Fitting a minibinder to a prolyl 4-hydroxylase domain

How does a small protein hold on to a surface that mixes oily side chains, charges and exposed backbone? Here, a hydrophobic patch on a helix lies beside the edge of a beta sheet, with charged residues around both. The target is a prolyl 4-hydroxylase alpha subunit Fe(2+) 2OG dioxygenase domain-containing protein from Prymnesiophyceae.

Target sequence: FGPATRTLFRELRSARFVRFLEDLSGVSGLFPDPAYQGSGVHITSDGGYLNVHADFNARHLQPVMHRRVNMFIYLTPGWQEEYGGHLELWNRRMDKCEQRILPSYGRFVVFRSDSFSYHGHPLPMRLPPNVMRRSIAFYYYTKTRPRRECLDAKCKLHSTLFQ

Starting 72-residue minibinder: MKELKEMTVKERNEFFKKYIEEHKDKDVQRALIFDLIDGELEITQLISFDEDLDEEEILESIKNDFKEYLNQ

Predicted starting complex, target first:
């Protein structure tokens, strides 16, 4: 990570910011991604996309953690509507895209993550030469998850769910 | 019942926990958008899939909370 990214991640991991997110989301016991195991910088080139999916756990994470809050931060200056790359938020049945959010420079998008929080940017982008979609994904976790949000009765860890 | 804009953060969170529990058959998803405006980070949009909620009232409450966070 670069110096500016480390400074940003320090604030996003701070106790005061985590408390703000707990109040905002209604999710108690949030903690930031330990050792940056799931969080990171993402760079996607012309023609790139990410299919609609739900993220709530990663099977490779130790100890057991439940992903409860997603944050995406967009870092490409001068992003234009015609480039595409909109973050799409889909309904619980995954049959309707409810919102499309342009990844404008400096924009943070924060939402609760559960087994039914479907999102992605599934349409291939059309970018000018030397333009990349740059973003940060940052995640917050809890040690437990409400049973109603689990995909199975034991509420086991799950990898990224894909419809 | 208090109006949402008159609630503390704790009261609002308890209201939404009850609302989600009582309406478990609805798609209730919220997303907040923050934008840089003149070098300052501002909350600009609340996205909700539930048309029964007053999004403007909720957004105003959240903006006040964020202002308090920034002033710490």
């Amino acid at each position: 990570f670069g110096p500016a990214t480390r400074t940003l991640f320090r604030e996003l991991r701070s106790a005061r910011f985590v408390r703000f997110l707990e109040d905002l989301s209604g999710v108690s016991g949030l903690f930031p991604d330990p050792a940056y195991q799931g969080s990171g910088v993402h760079i996607t080139s012309d023609g790139g996309y990410l299919n609609v999916h739900a993220d709530f756990n990663a099977r490779h994470l130790q100890p057991v953690m439940h992903r409860r809050v997603n944050m995406f931060i967009y870092l490409t200056p001068g992003w234009q509507e015609e480039y595409g790359g909109h973050l799409e938020l889909w309904n619980r049945r995954m049959d309707k895209c409810e919102q499309r959010i342009l990844p404008s420079y400096g924009r943070f998008v924060v939402f609760r993550s559960d087994s039914f929080s479907y999102h992605g940017h599934p349409l291939p982008m059309r970018l000018p030469p030397n333009v990349m979609r740059r973003s940060i994904a940052f995640y917050y976790y809890t040690k437990t998850r409400p049973r109603r949000e689990c995909l199975d009765a034991k509420c086991k860890l799950h990898s990224t769910l894909f419809q | 019942m208090k109006e949402l804009k008159e609630m503390t953060v704790k009261e609002r969170n308890e209201f939404f926990k009850k609302y989600i529990e009582e309406h478990k058959d609805k798609d209730v998803q919220r997303a907040l958008i923050f934008d840089l405006i003149d070098g300052e980070l501002e909350i600009t949009q609340l996205i909700s899939f539930d048309e029964d909620l007053d999004e403007e009232e909720i957004l105003e409450s959240i903006k006040n909370d964020f202002k308090e966070y920034l002033n710490q």

Nothing here is measured in a lab: every structure and outcome comes from a computer prediction. The binder's first strand pairs with the target's sheet, with its two helices and second strand also making contact. Each variant is made from, and compared with, the current lead.

Does I20R, in the binder's first helix, disrupt association with the target?

Result: No, predicted association is strongly promoted, and this variant becomes the current lead. Isoleucine only grazes target Arg112, while arginine lies against it, and binder Arg12 gains a hydrogen bond to the backbone of target Asp23. Neighbouring positive charges usually repel, so the contacts do not readily explain the gain.

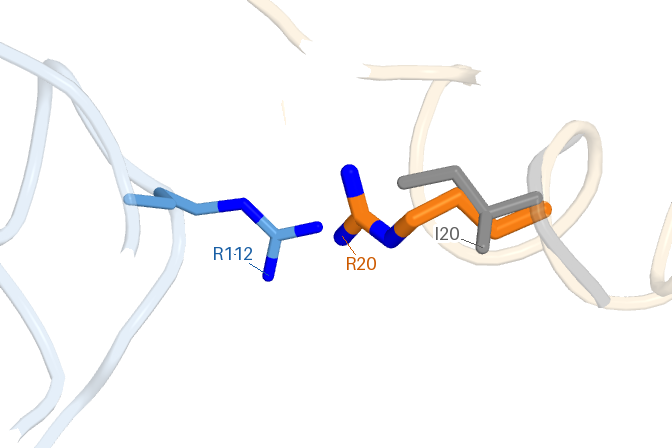
I20R beside target Arg112, with the old side chain gray, the new one orange and target residues blue. In every panel, a dashed line is a polar contact in that particular model; some don't hold up in repeat predictions, and the text doesn't count them.

What verdict would you give N13I, in the first helix, with F34L, in the first strand?

Result: Unfavourable; predicted binding falls sharply. Ile13 rests on target Asp23, which asparagine only brushed. Leu34 keeps its backbone bond and contact with target Phe108 but loses Phe20 and Val110. Either mutation could be responsible.

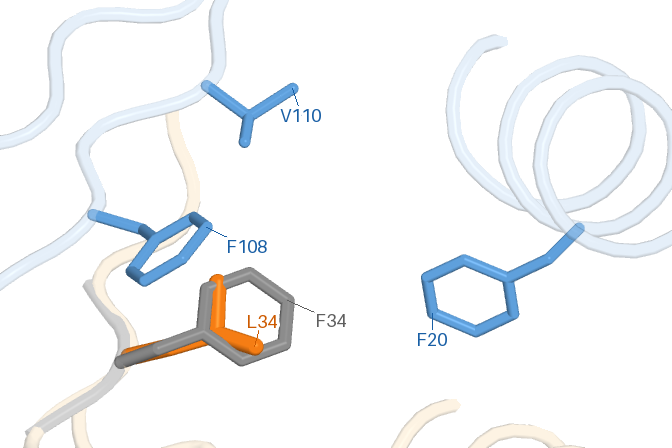
F34L with target Phe20, Phe108 and Val110.

Assume R30F and T44K were introduced, one in each strand. Is binding predicted to drop?

Result: No, it is predicted to rise, and both join the current lead. Arg30 skims target Val110, Phe111 and Arg112, whereas phenylalanine settles against target Leu24, a plausible hydrophobic match. Position 44 makes no lasting contact either way, but the credit cannot be divided.

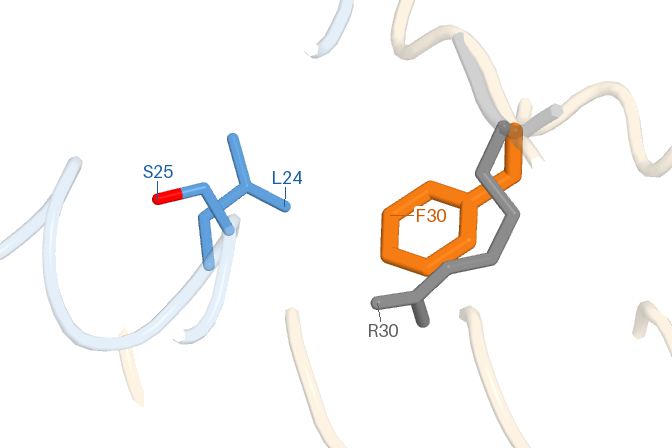
R30F with target Leu24 and Ser25.

Does N13K disrupt association?

Result: Yes, predicted association is weakened. Asparagine lightly touches target Asp23 and Gly26, while lysine forms a salt bridge with Asp23. Binder Asp27 and Gln72 lose contacts elsewhere, so the charge pair may not repay the cost of fitting a longer side chain.

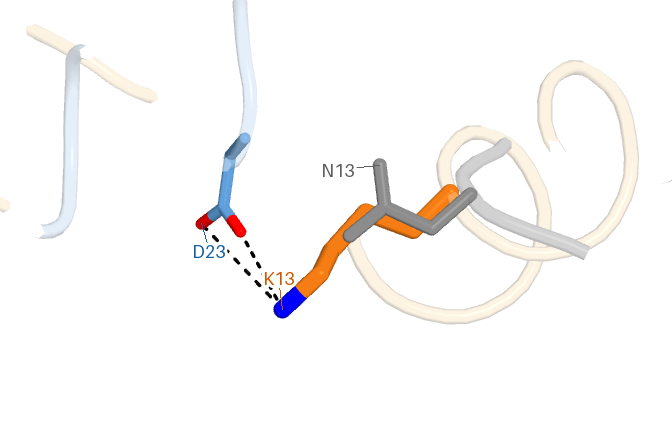
N13K with target Asp23, the old binder laid onto the new pose.

What verdict would you give F34Y?

Result: Unfavourable; predicted binding goes far down. Tyrosine keeps the backbone bond and touches target Phe108 and Val110, but loses Phe20. Its added hydroxyl probably suits these oily surroundings poorly.

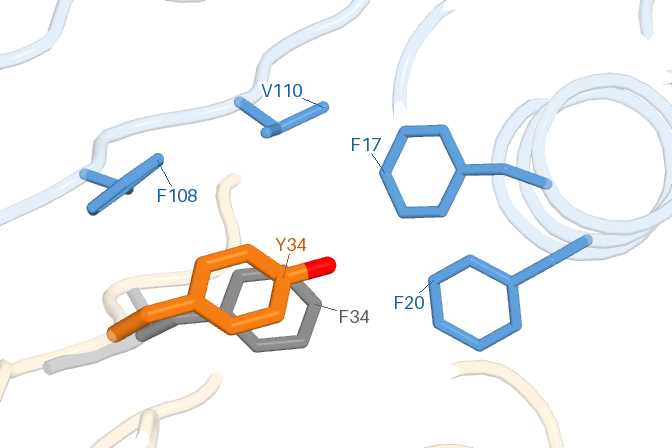
F34Y with target Phe17, Phe20, Phe108 and Val110.

Assume R12A, in the first helix, and E55V, in a loop, were introduced. Is binding predicted to drop?

Result: No, it is predicted to rise, and both are carried forward. Ala12 gives up arginine's bond to the backbone of target Asp23, and position 55 stays clear of the target. Binder Val9 gains target Phe20 and Leu24, and binder Lys10 reaches Asp23. The helix may be better seated, though neither mutation is tested alone.

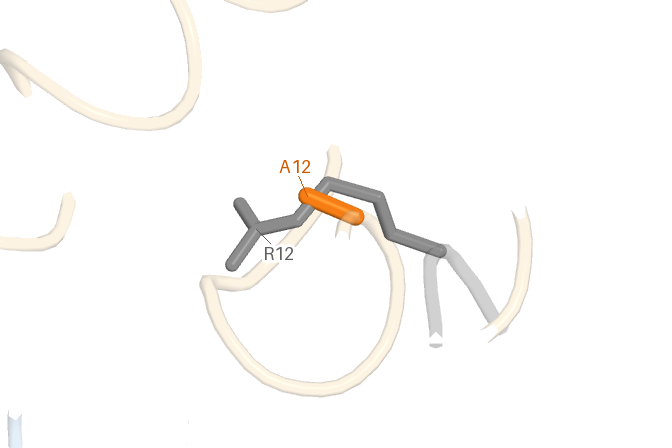
R12A, the old binder laid onto the new pose, with no target residue close enough to draw.

Does F34L with the loop mutation D54E disrupt association?

Result: Yes, predicted association is badly disrupted. Phenylalanine touches target Phe17, Phe20, Phe108 and Val110, and leucine retains only Phe108. Position 54 has no lasting contact, so the loss of the ring is the likelier cause, though unproven.

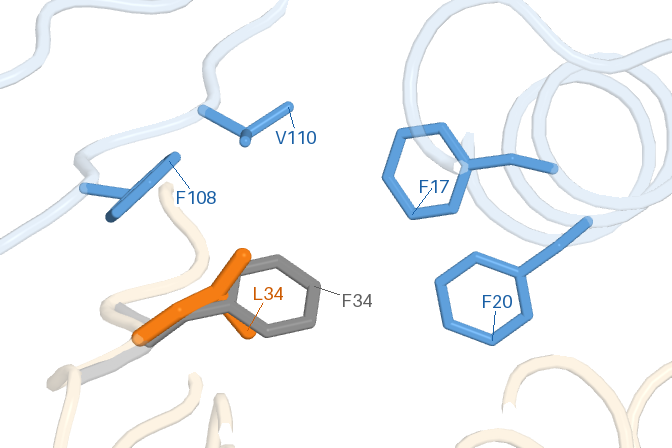
F34L with target Phe17, Phe20, Phe108 and Val110.

What verdict would you give L53G, in a loop?

Result: Unfavourable; predicted binding plunges, and the binder can no longer be placed reliably. Leu53 has no lasting target contact, so the interface offers no explanation. Glycine may loosen the binder's own fold.

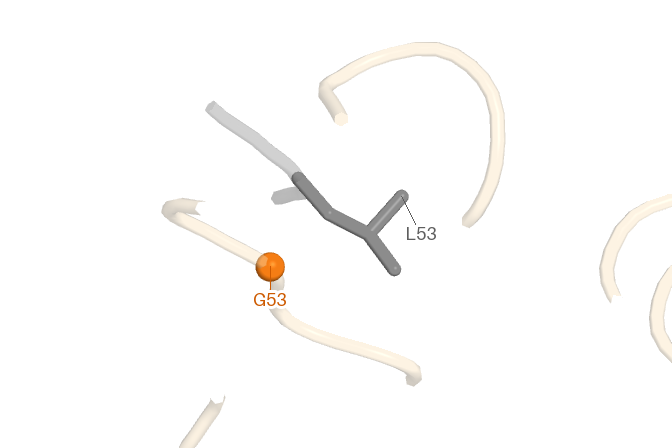
L53G laid onto the earlier design's pose, with no target residue close enough to draw.

Assume V9M and I62F were introduced, one in each helix. Is binding predicted to drop?

Result: Yes, steeply, and the docking becomes uncertain. In the current lead, Val9 touches target Phe20, Asp23 and Leu24, and Ile62 also meets Phe20. Either larger replacement might crowd that patch.

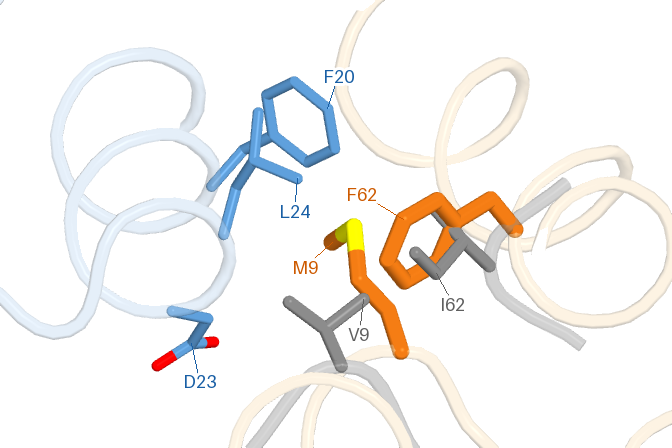
V9M and I62F with target Phe20, Asp23 and Leu24.

Does N13I alone disrupt association?

Result: Yes, predicted association is greatly weakened. Asn13 now lies against target Leu24, but isoleucine meets Asp23 instead. Binder Val9 loses Asp23 and Leu24, Lys10 loses Asp23, and Phe16 and Lys17 move in, the latter forming a salt bridge with Asp23. As with lysine, a bulkier residue here seems to disturb the fit.

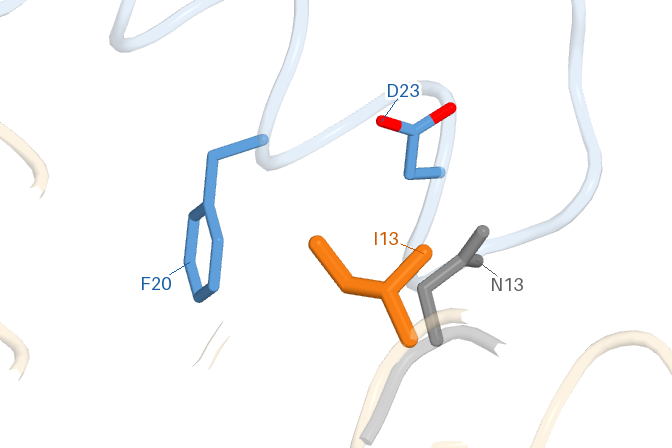
N13I with target Phe20 and Asp23, the old binder laid onto the new pose.

What verdict would you give N13I with D27H, in the loop before the first strand?

Result: Unfavourable; predicted binding goes far down. Asp27 touches target Asn91 and Arg92 and bonds to the latter's backbone, while histidine touches and bonds to Arg92 only. The first helix rearranges as with N13I alone, which could account for the loss.

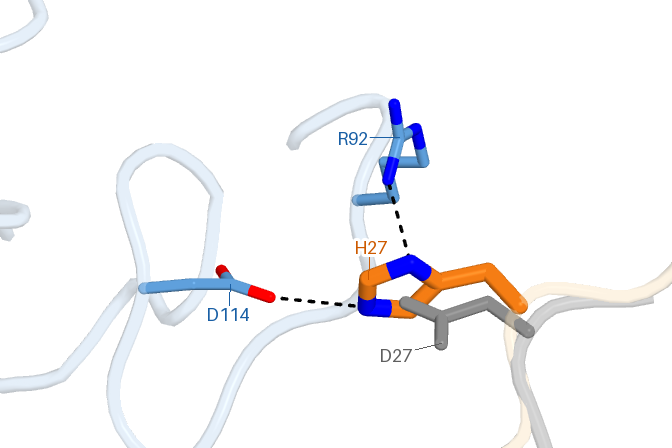
D27H with target Arg92 and Asp114, the old binder laid onto the new pose.

Assume D27H and L53G were introduced. Is binding predicted to drop?

Result: Yes, heavily, with no dependable binding geometry left. The new contacts cannot be read, but L53G does the same alone, so histidine need not be at fault.

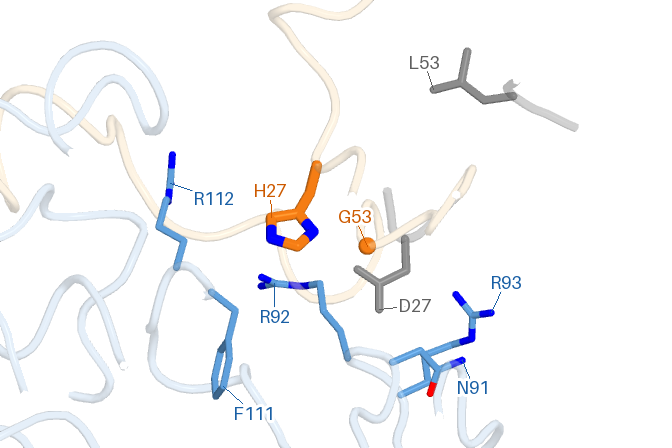
D27H and L53G laid onto the earlier design's pose, with target Asn91, Arg92, Arg93, Phe111 and Arg112.

Does D35E, in the first strand, disrupt association?

Result: No, predicted association is about the same, and the current lead stays. Both acids form a salt bridge with target Arg107, although binder Leu36 loses some contact with target Gly106. The pairing apparently tolerates the extra length.

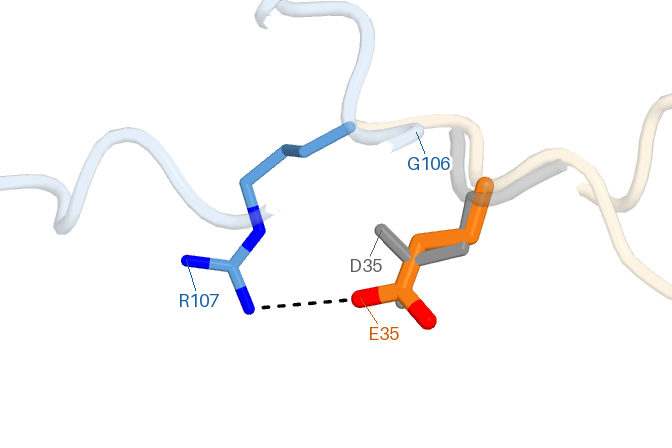
D35E with target Gly106 and Arg107.

What verdict would you give L41F, in the second strand, with the loop mutation F49I?

Result: Unfavourable; predicted binding falls sharply and the binder shifts position. Phe41 keeps target Phe108 but loses Leu8. Ile49 abandons target Leu89 and Glu98, merely grazing Trp90 and Asn91. Both remain hydrophobic, so shape probably matters at one or both positions.

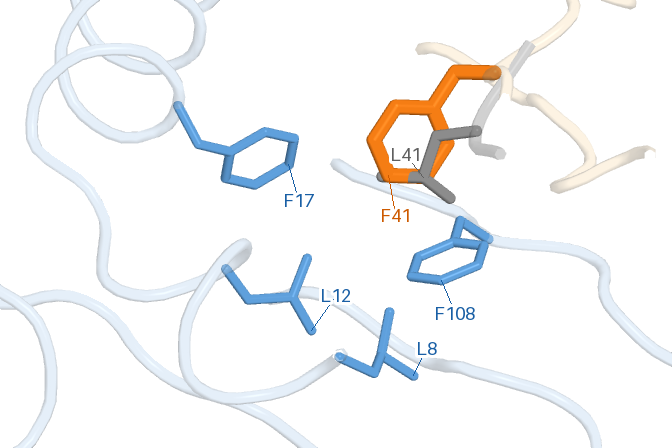
L41F with target Leu8, Leu12, Phe17 and Phe108.

Assume D27A and L70F, near the end of the second helix, were introduced. Is binding predicted to drop?

Result: Yes, a long way, and the binder's placement is unclear. Alanine lacks the side chain that Asp27 offers target Asn91 and Arg92. Leu70 bonds to target Arg16 through its backbone, which a bulkier ring might displace. Their effects cannot be separated.

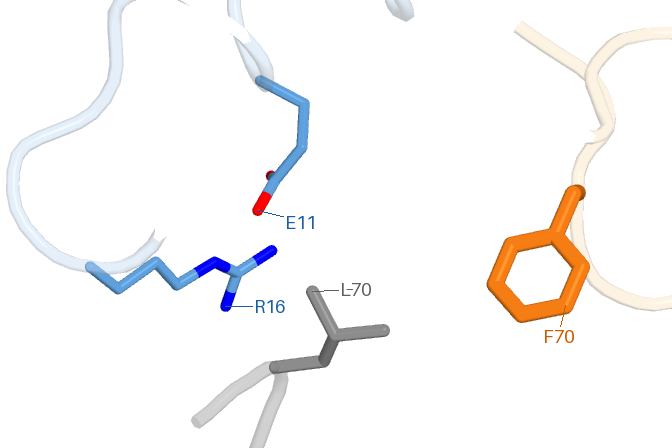
L70F laid onto the earlier design's pose, with target Glu11 and Arg16.

Does L32Y with D35G, both in the first strand, disrupt association?

Result: Yes, predicted association is severely disrupted, leaving no trustworthy arrangement. Leu32 nestles against target Phe20 and Leu24 and bonds to the backbone of Val110, where tyrosine may be too large or polar. Glycine cannot form the salt bridge to target Arg107 and tends to destabilise strands. Either could suffice.

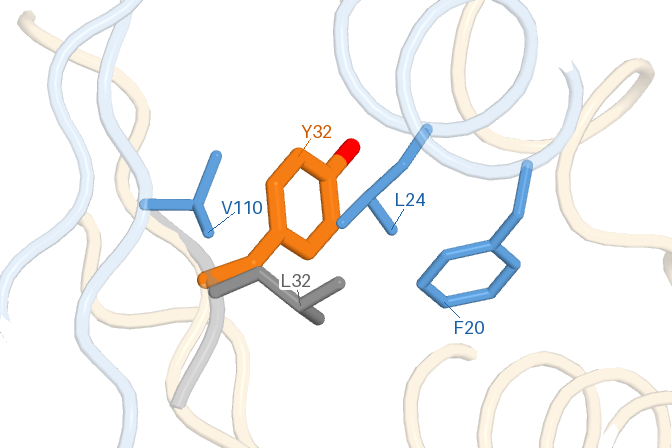
L32Y with target Phe20, Leu24 and Val110.

What verdict would you give D27H alone?

Result: Neutral; predicted binding is flat, and the current lead stays. Histidine still leans on target Arg92 but loses the backbone bond and the Asn91 contact. Those appear dispensable, which points to its partner mutations as the cause of the earlier losses.

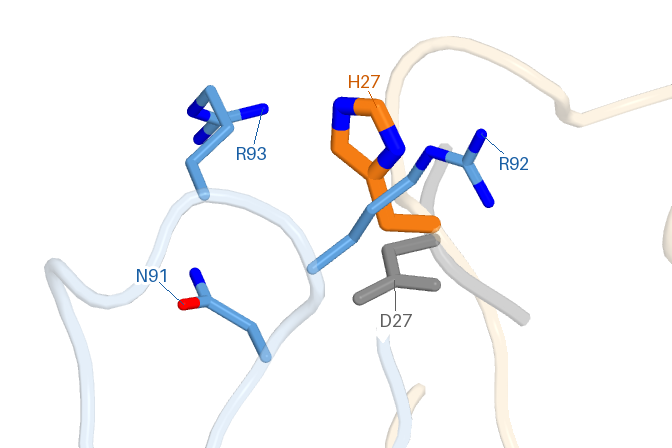
D27H with target Asn91, Arg92 and Arg93.

Assume F34M were introduced. Is binding predicted to drop?

Result: Yes, sharply, and no convincing complex emerges. Methionine is hydrophobic, but its flexible chain probably cannot replace a flat ring among target Phe17, Phe20, Phe108 and Val110.

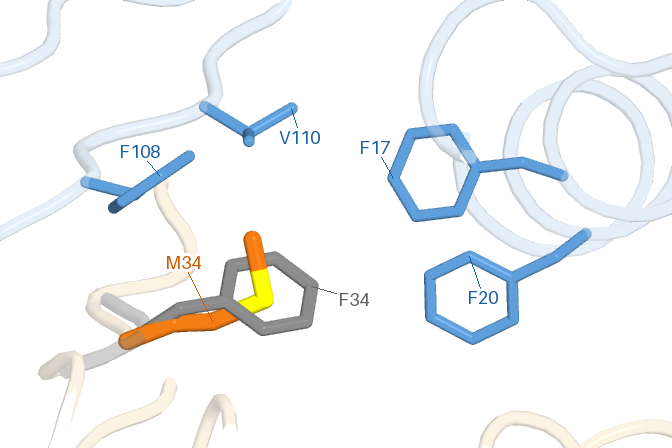
F34M with target Phe17, Phe20, Phe108 and Val110.

Does F66V, in the second helix, disrupt association?

Result: Yes, predicted association is greatly disrupted, and the docking is unresolved. Phe66 lies against target Phe17 and Phe20, and valine is probably too short to fill that space.

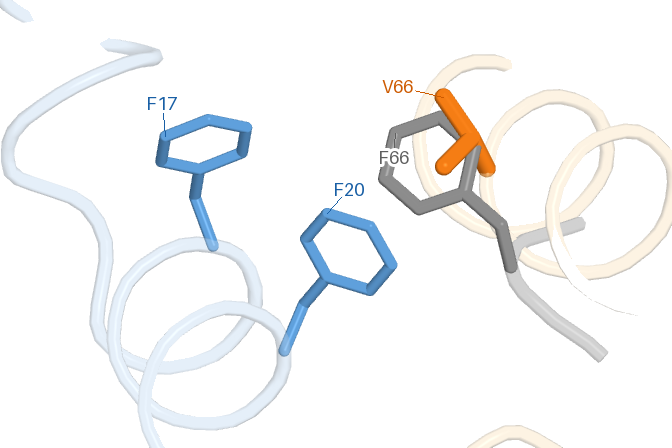
F66V with target Phe17 and Phe20.

The best design overall carries R12A, I20R, R30F, T44K and E55V. Its interface is confidently modelled, and its predicted binding is far better than at the start.

Final sequence: MKELKEMTVKEANEFFKKYREEHKDKDVQFALIFDLIDGELEIKQLISFDEDLDVEEILESIKNDFKEYLNQ

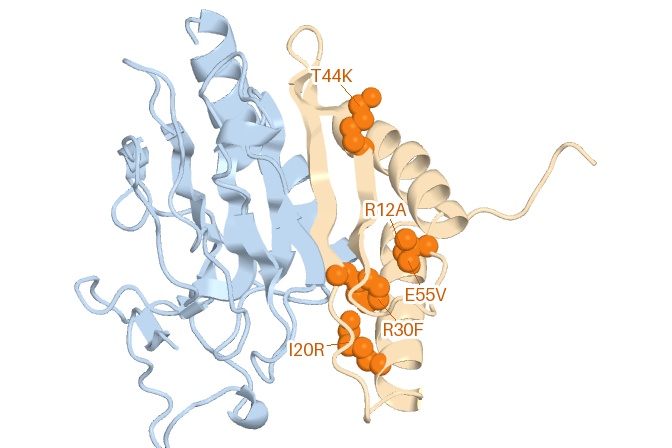
The final complex, with the target pale blue, the binder pale orange and side chains that differ from the start as orange spheres.

What does this target want? The predictions favour a binder strand whose backbone, at positions 32, 34 and 36, pairs with target Val110, Phe108 and Gly106. They favour phenylalanine at binder positions 34 and 66, against target Phe17 and Phe20. Avoid valine at 66 and tyrosine or methionine at 34, where leucine is also suspect. Binder Val9, Leu32, Leu41, Phe49 and Ile62 supply further hydrophobic contacts and seem worth keeping, though they are changed only in pairs.

Around that core, the predictions favour asparagine over lysine or isoleucine at binder position 13, and arginine over isoleucine at 20. Either acid serves at 35, opposite target Arg107, and either aspartate or histidine at 27. Avoid glycine at 53, even though that position makes no lasting contact with the target.